# Side chains at the interface of a minibinder and a death-on-curing protein

Target, a death-on-curing family protein from Secundilactobacillus: MRYLTADELVAINSHLALKEGKQPGIAKAEQLNKIIAVPQANFYDHSLREMVANKTGFLLAAIISGKPFSTNNLQTAVIAVAALADLNDYELTFSTSQLADLAVELEHTDSEAIDYDRLFKLFDANLKMK

Starting binder: MSEEEKKKAEELKIFIEFFSERSMEVIREFLRLVRKLKKLGPDDAEEKFELKEAMSKLLEDFSDEYDKYKKKQLKKKQ

Computed backbone of the complex, before any changes:
């Protein structure tokens, strides 16, 4: 499976912040490092499809709840998961309302309270090979 | 959902609508430039500058199109 790098995530976030006239920045470097490191530790022995579903689900929640950036964590997370799926020849098939509502829900959920089993099932159900 | 959550969801919906139909090619090109920039060393300062300028232009054009789209969508909902 191909992965996004920290530099790629930072570049996406910088674009969104500068567009809004905001100062881009990493608010929590440790959270960004965890986001990059955790994927390989959690998903060995899965099919490519399962790895993409689980990794995109994790990435959405980790950016939104972990808030590694000073601003635009919601929008950064949405672009990042779409880009990660696309990098691996998959497409997320959530409706616009489904993905927006999920992102806002995650923003209001404590990191320790996130139901990853539900999240992975949602992403598995909303993933298609291109 | 609270009224604040509904407003955030609606704004994010407009963003996702714009992004999903028009923007993956832009994001692919942007990330390609990021990867190319990362491979350059300290002796490549002029090439680094040129890549950063290209990345900025790409994002500015994307941002201008999104601003127009967002304004249109907000007027339709008034």
């Amino acid at each position: 499976m191909r992965y996004l790098t920290a530099d790629e995530l930072v570049a996406i976030n910088s674009h969104l912040a500068l567009k809004e006239g905001k100062q881009p920045g990493i608010a929590k470097a440790e959270q960004l490092n965890k986001i990059i490191a955790v994927p390989q530790a959690n998903f060995y022995d899965h099919s490519l499809r399962e790895m993409v579903a689980n990794k995109t689900g994790f990435l959405l929640a980790a950016i939104i709840s972990g808030k590694p950036f000073s601003t635009n964590n919601l929008q950064t997370a949405v672009i990042a998961v779409a880009a990660l799926a696309d990098l691996n020849d998959y497409e997320l098939t959530f409706s616009t309302s489904q993905l927006a509502d999920l992102a806002v829900e995650l923003e209001h959920t404590d990191s320790e309270a996130i139901d990853y089993d539900r999240l992975f099932k949602l992403f598995d159900a909303n993933l298609k090979m291109k | 959902m609270s009224e604040e959550e509904k407003k955030k969801a609606e704004e994010l919906k407009i963003f996702i609508e714009f992004f999903s139909e028009r923007s993956m090619e832009v994001i692919r090109e942007f990330l390609r430039l990021v990867r190319k920039l990362k491979k350059l060393g300290p002796d490549d300062a002029e090439e680094k500058f040129e890549l950063k300028e290209a990345m900025s232009k790409l994002l500015e054009d994307f941002s201008d199109e999104y601003d127009k789209y967002k304004k249109k969508q907000l007027k339709k909902k008034q």

The site was mostly helical. Binder helix 1 lay along target Val78, Ile79 and the stretch from Thr96 to His108. Helix 2 faced target Asp7 to Ile12 and Asp86, while helix 3 passed target His15 and Lys19.

Every structure and binding outcome here was computed, not measured. Each variant was compared with its parent, the best design up to that point. Substitutions always refer to the binder.

## The flanks of helices 1 and 3

The variant p.Lys13Phe + p.Glu17Thr replaced two helix 1 residues resting on target Thr96. It was predicted to impair binding. Phe13 reached target Thr96 and Ser97, but Thr17 only grazed Thr96. Removing two charges beside this polar patch may have been unfavorable.

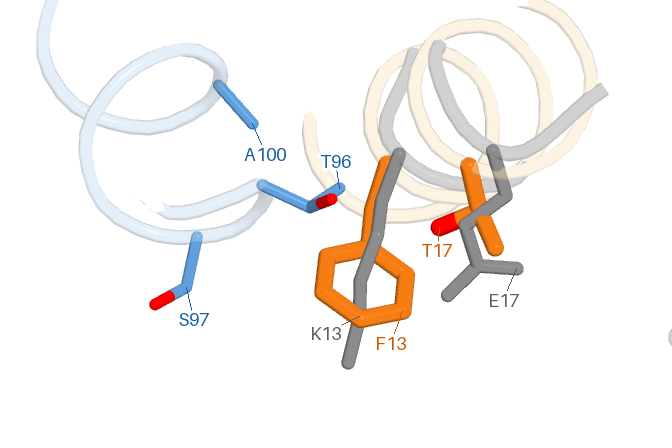
Substitutions p.Lys13Phe + p.Glu17Thr near target Thr96, Ser97 and Ala100, with old side chains gray, new ones orange and target residues blue. The close-ups each come from a single predicted structure, whose polar contacts are dashed; some don't hold up in repeat predictions, and the text doesn't count them.

In p.Phe19Ser + p.Phe30Tyr + p.Lys38Leu + p.Leu59Phe, the original residues touched target Ile79 and Ala82, Ala11, Asp7, and His15, respectively. The computed call was worse. No reliable binding arrangement emerged, so contacts could not explain the result.

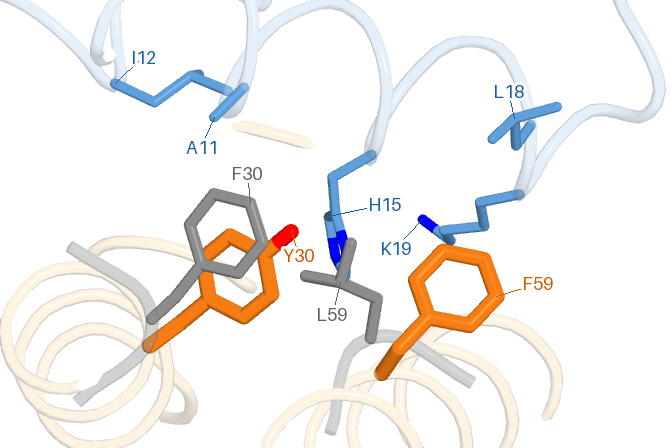
Substitutions p.Phe30Tyr + p.Leu59Phe near target Ala11, Ile12, His15, Leu18 and Lys19.

The substitution p.Leu59Trp enlarged a helix 3 residue that leaned on target His15. The mutant was expected to bind far more avidly and became the parent. Trp59 packed against target His15, Leu16 and Ile79 and hydrogen-bonded to the His15 backbone. Its indole probably suited this spot by combining a broad nonpolar face with a hydrogen-bond donor.

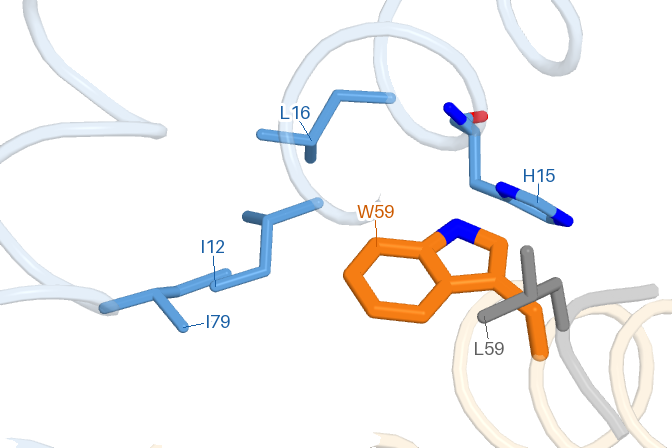
Substitution p.Leu59Trp near target Ile12, His15, Leu16 and Ile79.

## The nonpolar center and its borders

In p.Phe15Leu + p.Ile27Val + p.Phe30Tyr + p.Lys38His, Phe15 had covered target Gln75, Val78 and Ile79; Ile27, target Ile79; and Phe30, target Ala11, Ile12 and His15. Lys38 had paired with target Asp7. Modelled binding was much looser. Leu15 lost target Val78, Val27 lost Ile79, and Tyr30 lost Ile12 while hydrogen-bonding to His15. His38 formed no salt bridge. Thinner packing was a plausible cause.

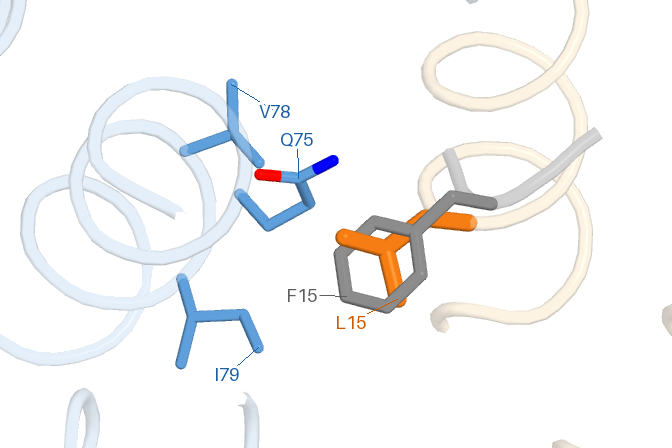
Substitution p.Phe15Leu near target Gln75, Val78 and Ile79.

The pair p.Lys8Leu + p.Asp64Gly altered the salt-bridge partners of target Glu107 and Lys19. It was predicted to weaken binding. Leu8 kept a contact with target Leu74 and added Val104, but both bridges vanished. Glycine may also have destabilized helix 3.

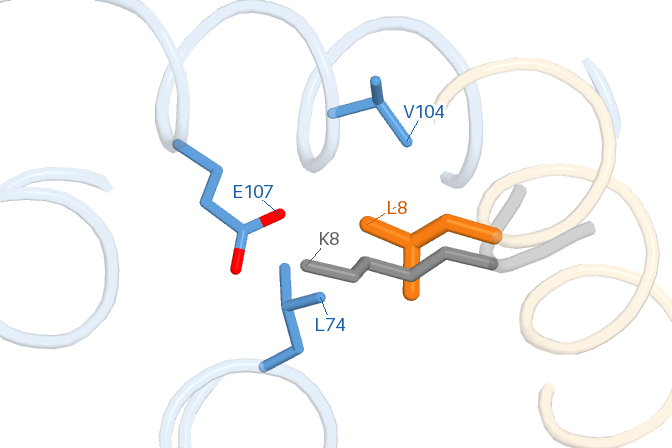
Substitution p.Lys8Leu near target Leu74, Val104 and Glu107.

With p.Glu17Arg + p.Phe30Met, the residues replaced had touched target Thr96 and the Ala11, Ile12 and His15 patch. The prediction was far worse. Arg17 hardly reached target Thr96, and Met30 retained only target His15. A flexible chain probably covered this patch less well than a ring, although the charge reversal could have contributed.

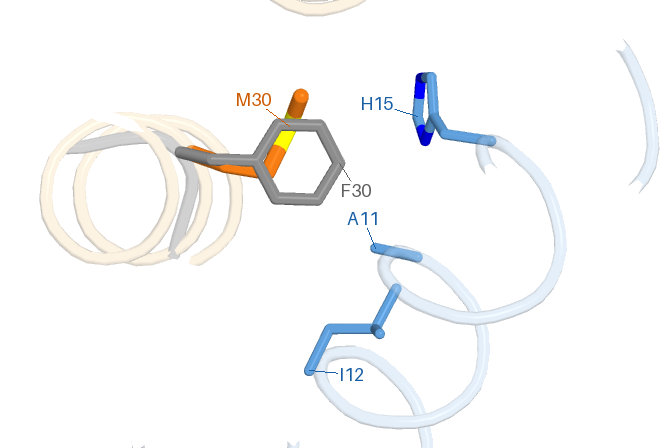
Substitution p.Phe30Met near target Ala11, Ile12 and His15.

Next came p.Glu5Thr + p.Ile16Tyr + p.Leu31Met + p.Met55Thr. Glu5 had hydrogen-bonded to target His108, Ile16 had nestled among target Val78, Thr96, Leu99 and Ala100, Leu31 had touched target Glu8 and Ile12, and Met55 had skimmed target His15. The mutant was expected to bind much less avidly. Thr5 lost the hydrogen bond and Tyr16 lost target Ala100, while the other two kept their contacts. Tyrosine may have been too bulky for that hollow.

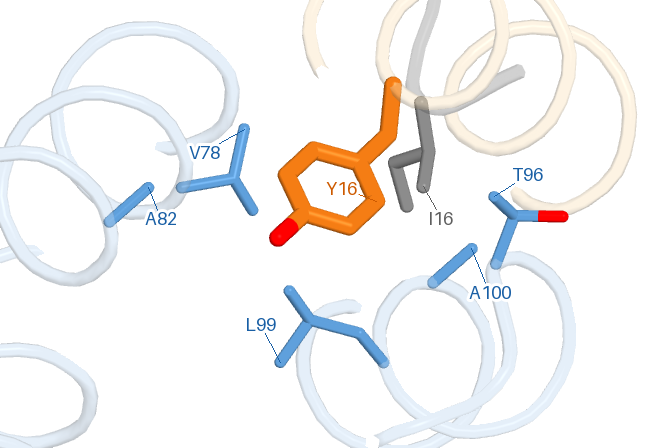
Substitution p.Ile16Tyr near target Val78, Ala82, Thr96, Leu99 and Ala100.

The variant p.Ile16Met + p.Glu21Arg + p.Ile27Leu + p.Phe30Leu changed three of these packing residues, along with Glu21, which brushed target Lys130. Computed binding was far looser. Met16 kept its neighbors, Arg21 made no lasting contact, and Leu27 added target Ile12 and Ala83. Leu30, however, barely reached target His15, again suggesting that the ring mattered.

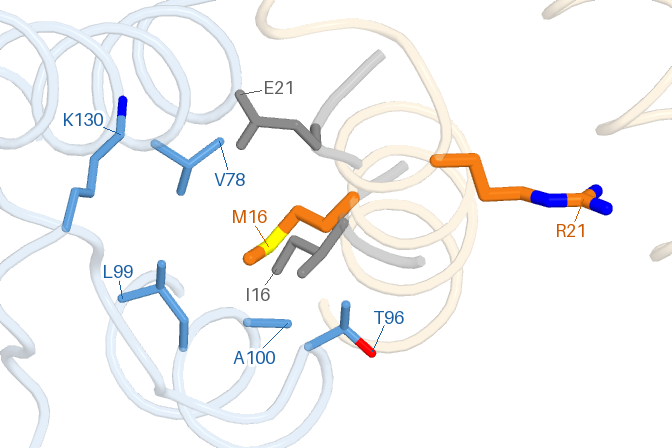
Substitutions p.Ile16Met + p.Glu21Arg near target Val78, Thr96, Leu99, Ala100 and Lys130.

In p.Phe15Glu + p.Glu21Asp + p.Arg28Met + p.Glu60Ile, Phe15 had sat over target Val78 and Ile79, and Arg28 had paired with target Asp86. The glutamates had grazed target Lys130 and Lys19. The set was predicted to impair binding severely. Glu15 and Asp21 lay near like charges, target Glu20 and Glu91. Met28 exchanged the salt bridge for packing on target Ala83, Asp86 and Leu87, and Ile60 stayed clear. Lost nonpolar coverage and repulsion probably both contributed.

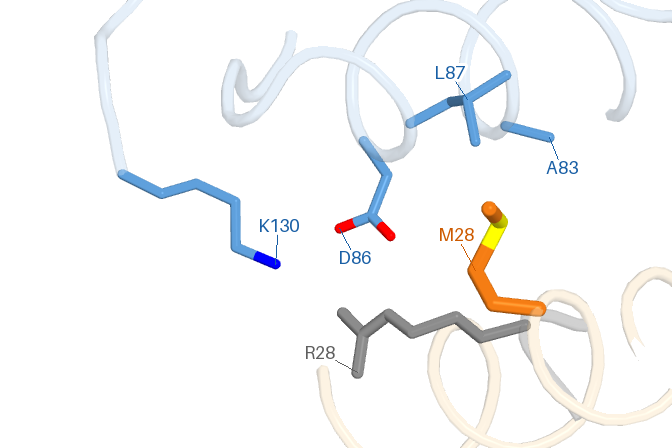
Substitution p.Arg28Met near target Ala83, Asp86, Leu87 and Lys130.

## Helix 2 and the charged rim

The substitution p.Leu31Asn changed only the helix 2 residue lying against target Glu8 and Ile12. The computed call was far worse. The binder shifted, and Asn31 instead hydrogen-bonded to target Asp86 and the Ala83 backbone while touching Leu87. These bonds apparently could not replace the nonpolar packing that had helped seat the helix.

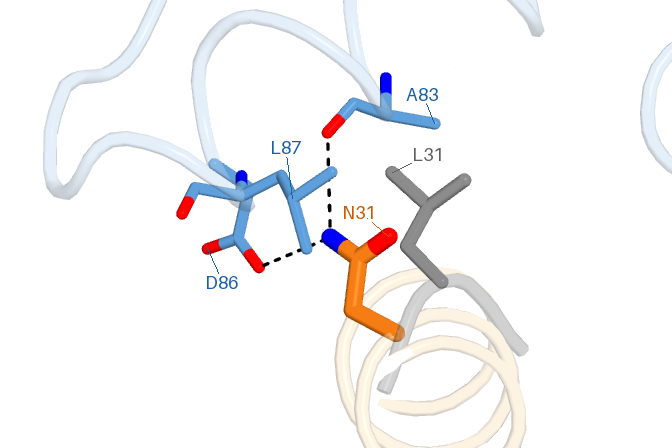
Substitution p.Leu31Asn near target Ala83, Asp86 and Leu87, with the old binder laid onto the new pose.

With p.Lys38Ala, the lysine paired with target Asp7 was truncated. The mutant was expected to bind about as well as the parent, which was retained. Ala38 scarcely touched target Asp7, suggesting that this bridge contributed little, as is common for solvent-exposed ion pairs.

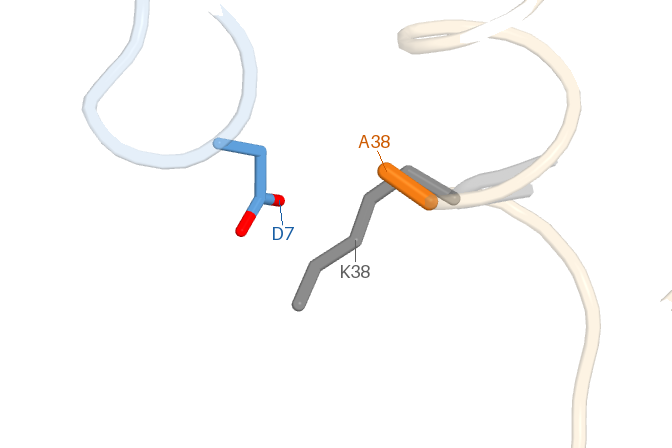
Substitution p.Lys38Ala near target Asp7.

The substitution p.Asp64Ser replaced the helix 3 partner of target Lys19. Modelled binding was on par with the parent, which again stayed. Ser64 made no persistent contact, so this bridge also seemed dispensable. The earlier decline with p.Lys8Leu + p.Asp64Gly therefore more likely reflected Leu8 or glycine itself.

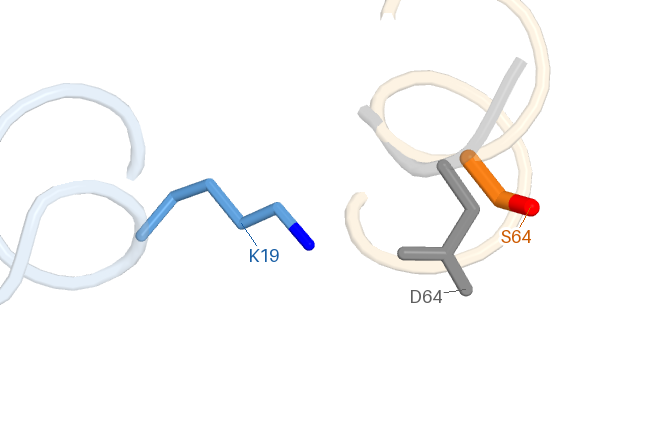
Substitution p.Asp64Ser near target Lys19.

In p.Arg28Lys + p.Leu31Ala + p.Arg35Glu + p.Ser56Tyr, the arginines had paired with target Asp86 and Glu8, Leu31 had covered target Ile12, and Ser56 had skimmed target His15. The combination was predicted to weaken binding greatly, and no dependable complex was obtained. Shrinking Leu31 and placing an acid opposite target Glu8 were plausible but unseparated causes.

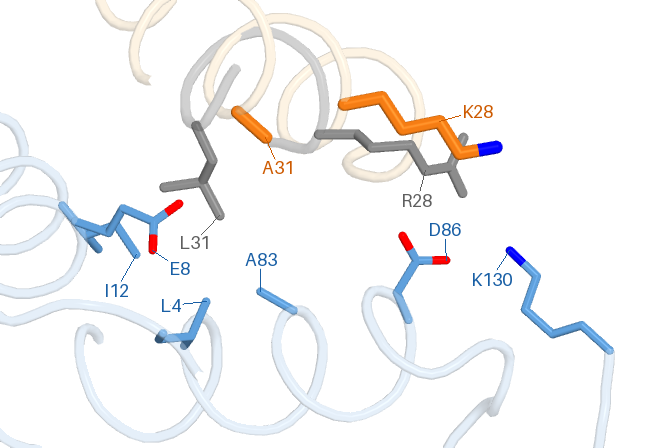
Substitutions p.Leu31Ala + p.Arg28Lys near target Leu4, Glu8, Ile12, Ala83, Asp86 and Lys130, with the variant laid onto the earlier design's pose.

## Helix 1 and the neighboring helices

The pair p.Ala9Tyr + p.Glu10Ile altered Ala9, which barely reached target Ala100 and Val104, and Glu10, which had no regular partner. The prediction was better, and both substitutions were carried forward. Tyr9 packed on target Ala100 and Val104 and hydrogen-bonded to Asp101, while Ile10 remained uninvolved. Binder Lys13 gained a hydrogen bond to target Ser97, though binder Glu5 lost target His108. Fuller coverage at position 9 may have helped, but neither substitution was tested alone.

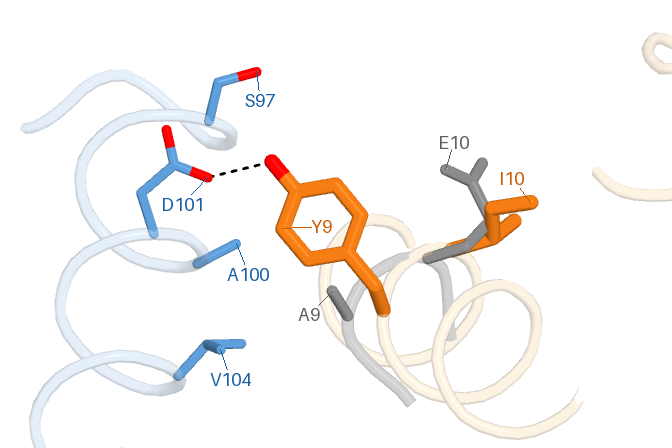
Substitutions p.Ala9Tyr + p.Glu10Ile near target Ser97, Ala100, Asp101 and Val104.

The variant p.Phe15Ser + p.Leu31Tyr + p.Trp59Gln + p.Glu60Asp replaced residues covering target Val78, Ile79, Ile12 and His15, plus Glu60 near target Lys19. It was expected to bind far less avidly. The complex could not be placed with confidence, perhaps because several central side chains had become more polar together.

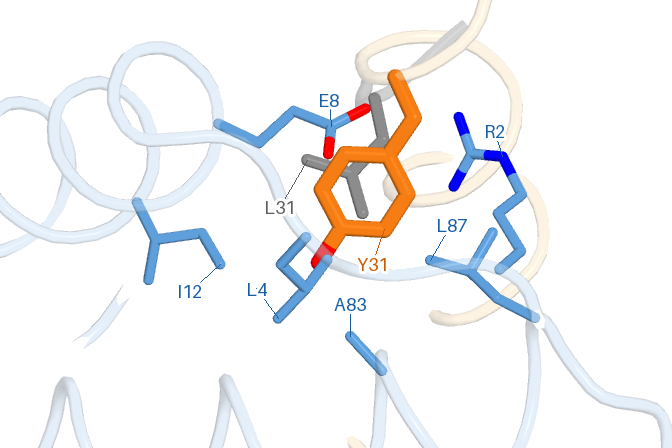
Substitution p.Leu31Tyr near target Arg2, Leu4, Glu8, Ile12, Ala83 and Leu87.

The substitution p.Tyr9Ile exchanged the ring that touched target Ala100, Asp101 and Val104. Computed binding was about level, and the parent kept Tyr9. Ile9 touched only target Val104, and the bond from binder Lys13 to target Ser97 disappeared. Modest packing apparently sufficed here without either hydrogen bond.

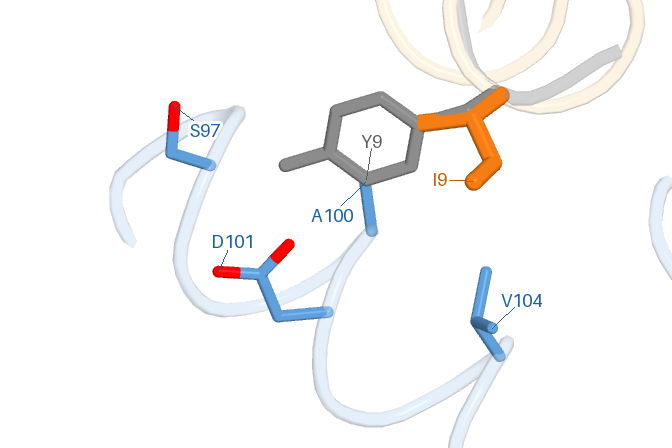
Substitution p.Tyr9Ile near target Ser97, Ala100, Asp101 and Val104.

In p.Lys13Leu + p.Arg28Asn, Lys13 had contacted target Thr96, Ser97 and Ala100, and Arg28 had paired with target Asp86. The pair was predicted to impair binding markedly. Leu13 kept the packing without the hydrogen bond, and Asn28 offered target Asp86 only a neutral hydrogen bond. Since the Ser97 bond had just seemed expendable, the lost salt bridge was a reasonable suspect.

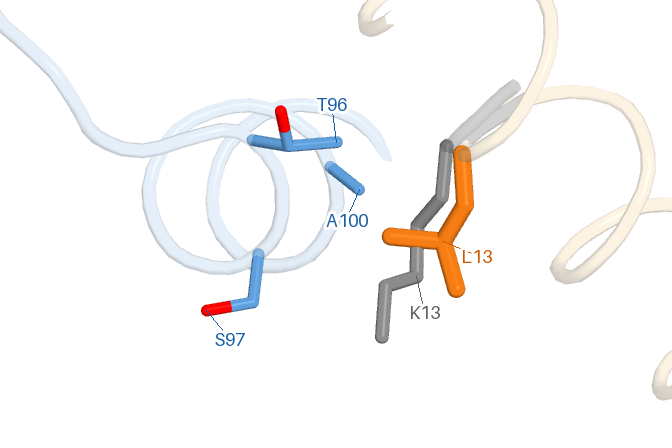
Substitution p.Lys13Leu near target Thr96, Ser97 and Ala100.

With p.Tyr9His + p.Ile27Leu, the outgoing residues had touched target Ala100, Asp101 and Val104, and target Ile79. The computed call was worse. His9 reproduced the tyrosine's contacts and Leu27 added target Ala83. Binder Lys13 lost its hydrogen bond, but that had been tolerated before, so the contacts did not explain the decline.

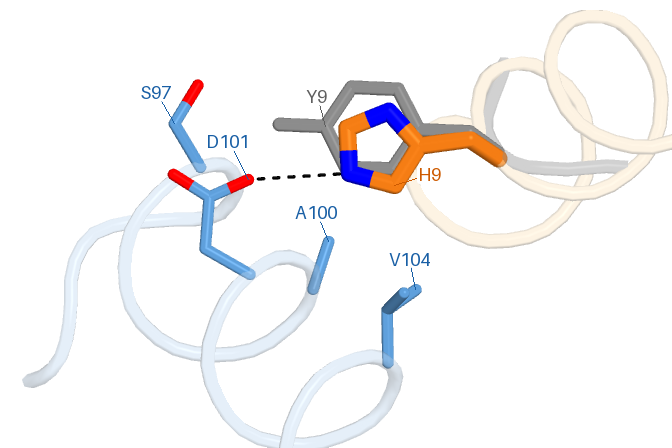
Substitution p.Tyr9His near target Ser97, Ala100, Asp101 and Val104.

In p.Phe19Leu + p.Met55Arg + p.Ser56Asp + p.Glu60Asn, Phe19 had rested on target Ile79, Met55 and Ser56 had skimmed target His15, and Glu60 had grazed target Lys19. The mutant was expected to bind more avidly and replaced the parent. Leu19 reached both target Val78 and Ile79, Arg55 packed on target His15, and Asp56 hydrogen-bonded to it. Asn60 remained marginal. Binder Arg35 also gained contacts with target Arg2 and the Tyr3 backbone. The improvement may have been shared among these changes.

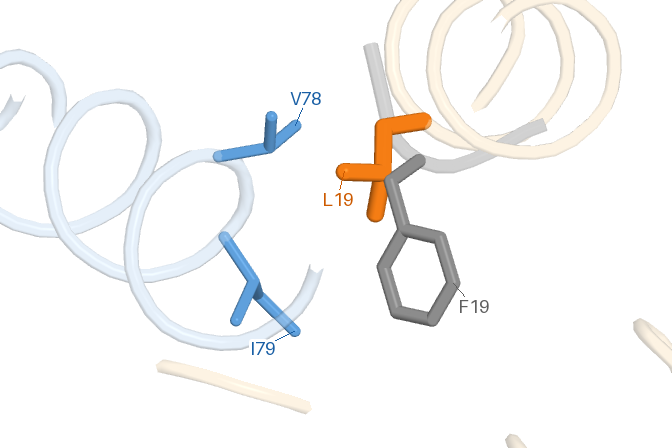
Substitution p.Phe19Leu near target Val78 and Ile79.

## What the target asks of a binder

The best design combined p.Ala9Tyr + p.Glu10Ile + p.Phe19Leu + p.Met55Arg + p.Ser56Asp + p.Leu59Trp + p.Glu60Asn. It had a confidently modelled interface and was predicted to bind far better than the starting binder.

Final binder: MSEEEKKKYIELKIFIEFLSERSMEVIREFLRLVRKLKKLGPDDAEEKFELKEARDKLWNDFSDEYDKYKKKQLKKKQ

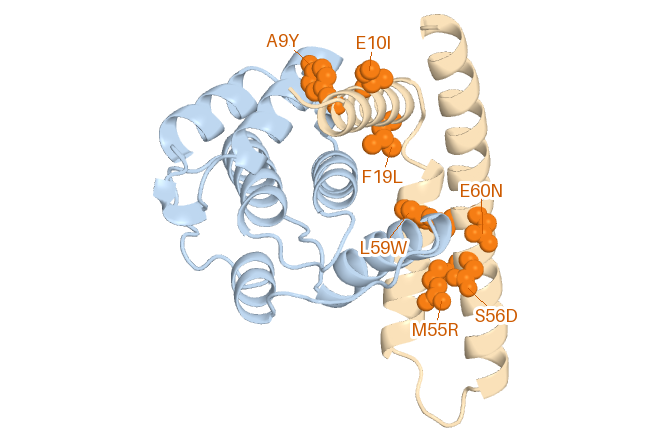
The whole final complex, with the target pale blue, the binder pale orange and side chains differing from the start as orange spheres.

The predictions favored broad nonpolar coverage of target Ile12, His15, Leu16, Val78 and Ile79. Single substitutions gave the clearest evidence, supporting tryptophan at binder position 59 and leucine at 31. Combined variants suggested keeping phenylalanine at 15 and 30 and isoleucine at 16 and 27, with leucine suitable at 19.

Around that center, the models favored tyrosine or isoleucine at binder position 9, over target Val104, and Arg55 and Asp56 beside target His15. Less directly, they supported binder Lys8, Arg28 and Arg35 opposite target Glu107, Asp86 and Glu8, and Lys13 by target Ser97. The salt bridges from binder positions 38 and 64 were individually dispensable.

The predictions disfavored variants that shrank the central rings, made central side chains polar, or placed acids beside target acids. Extra hydrogen bonds did not appear to compensate for lost packing.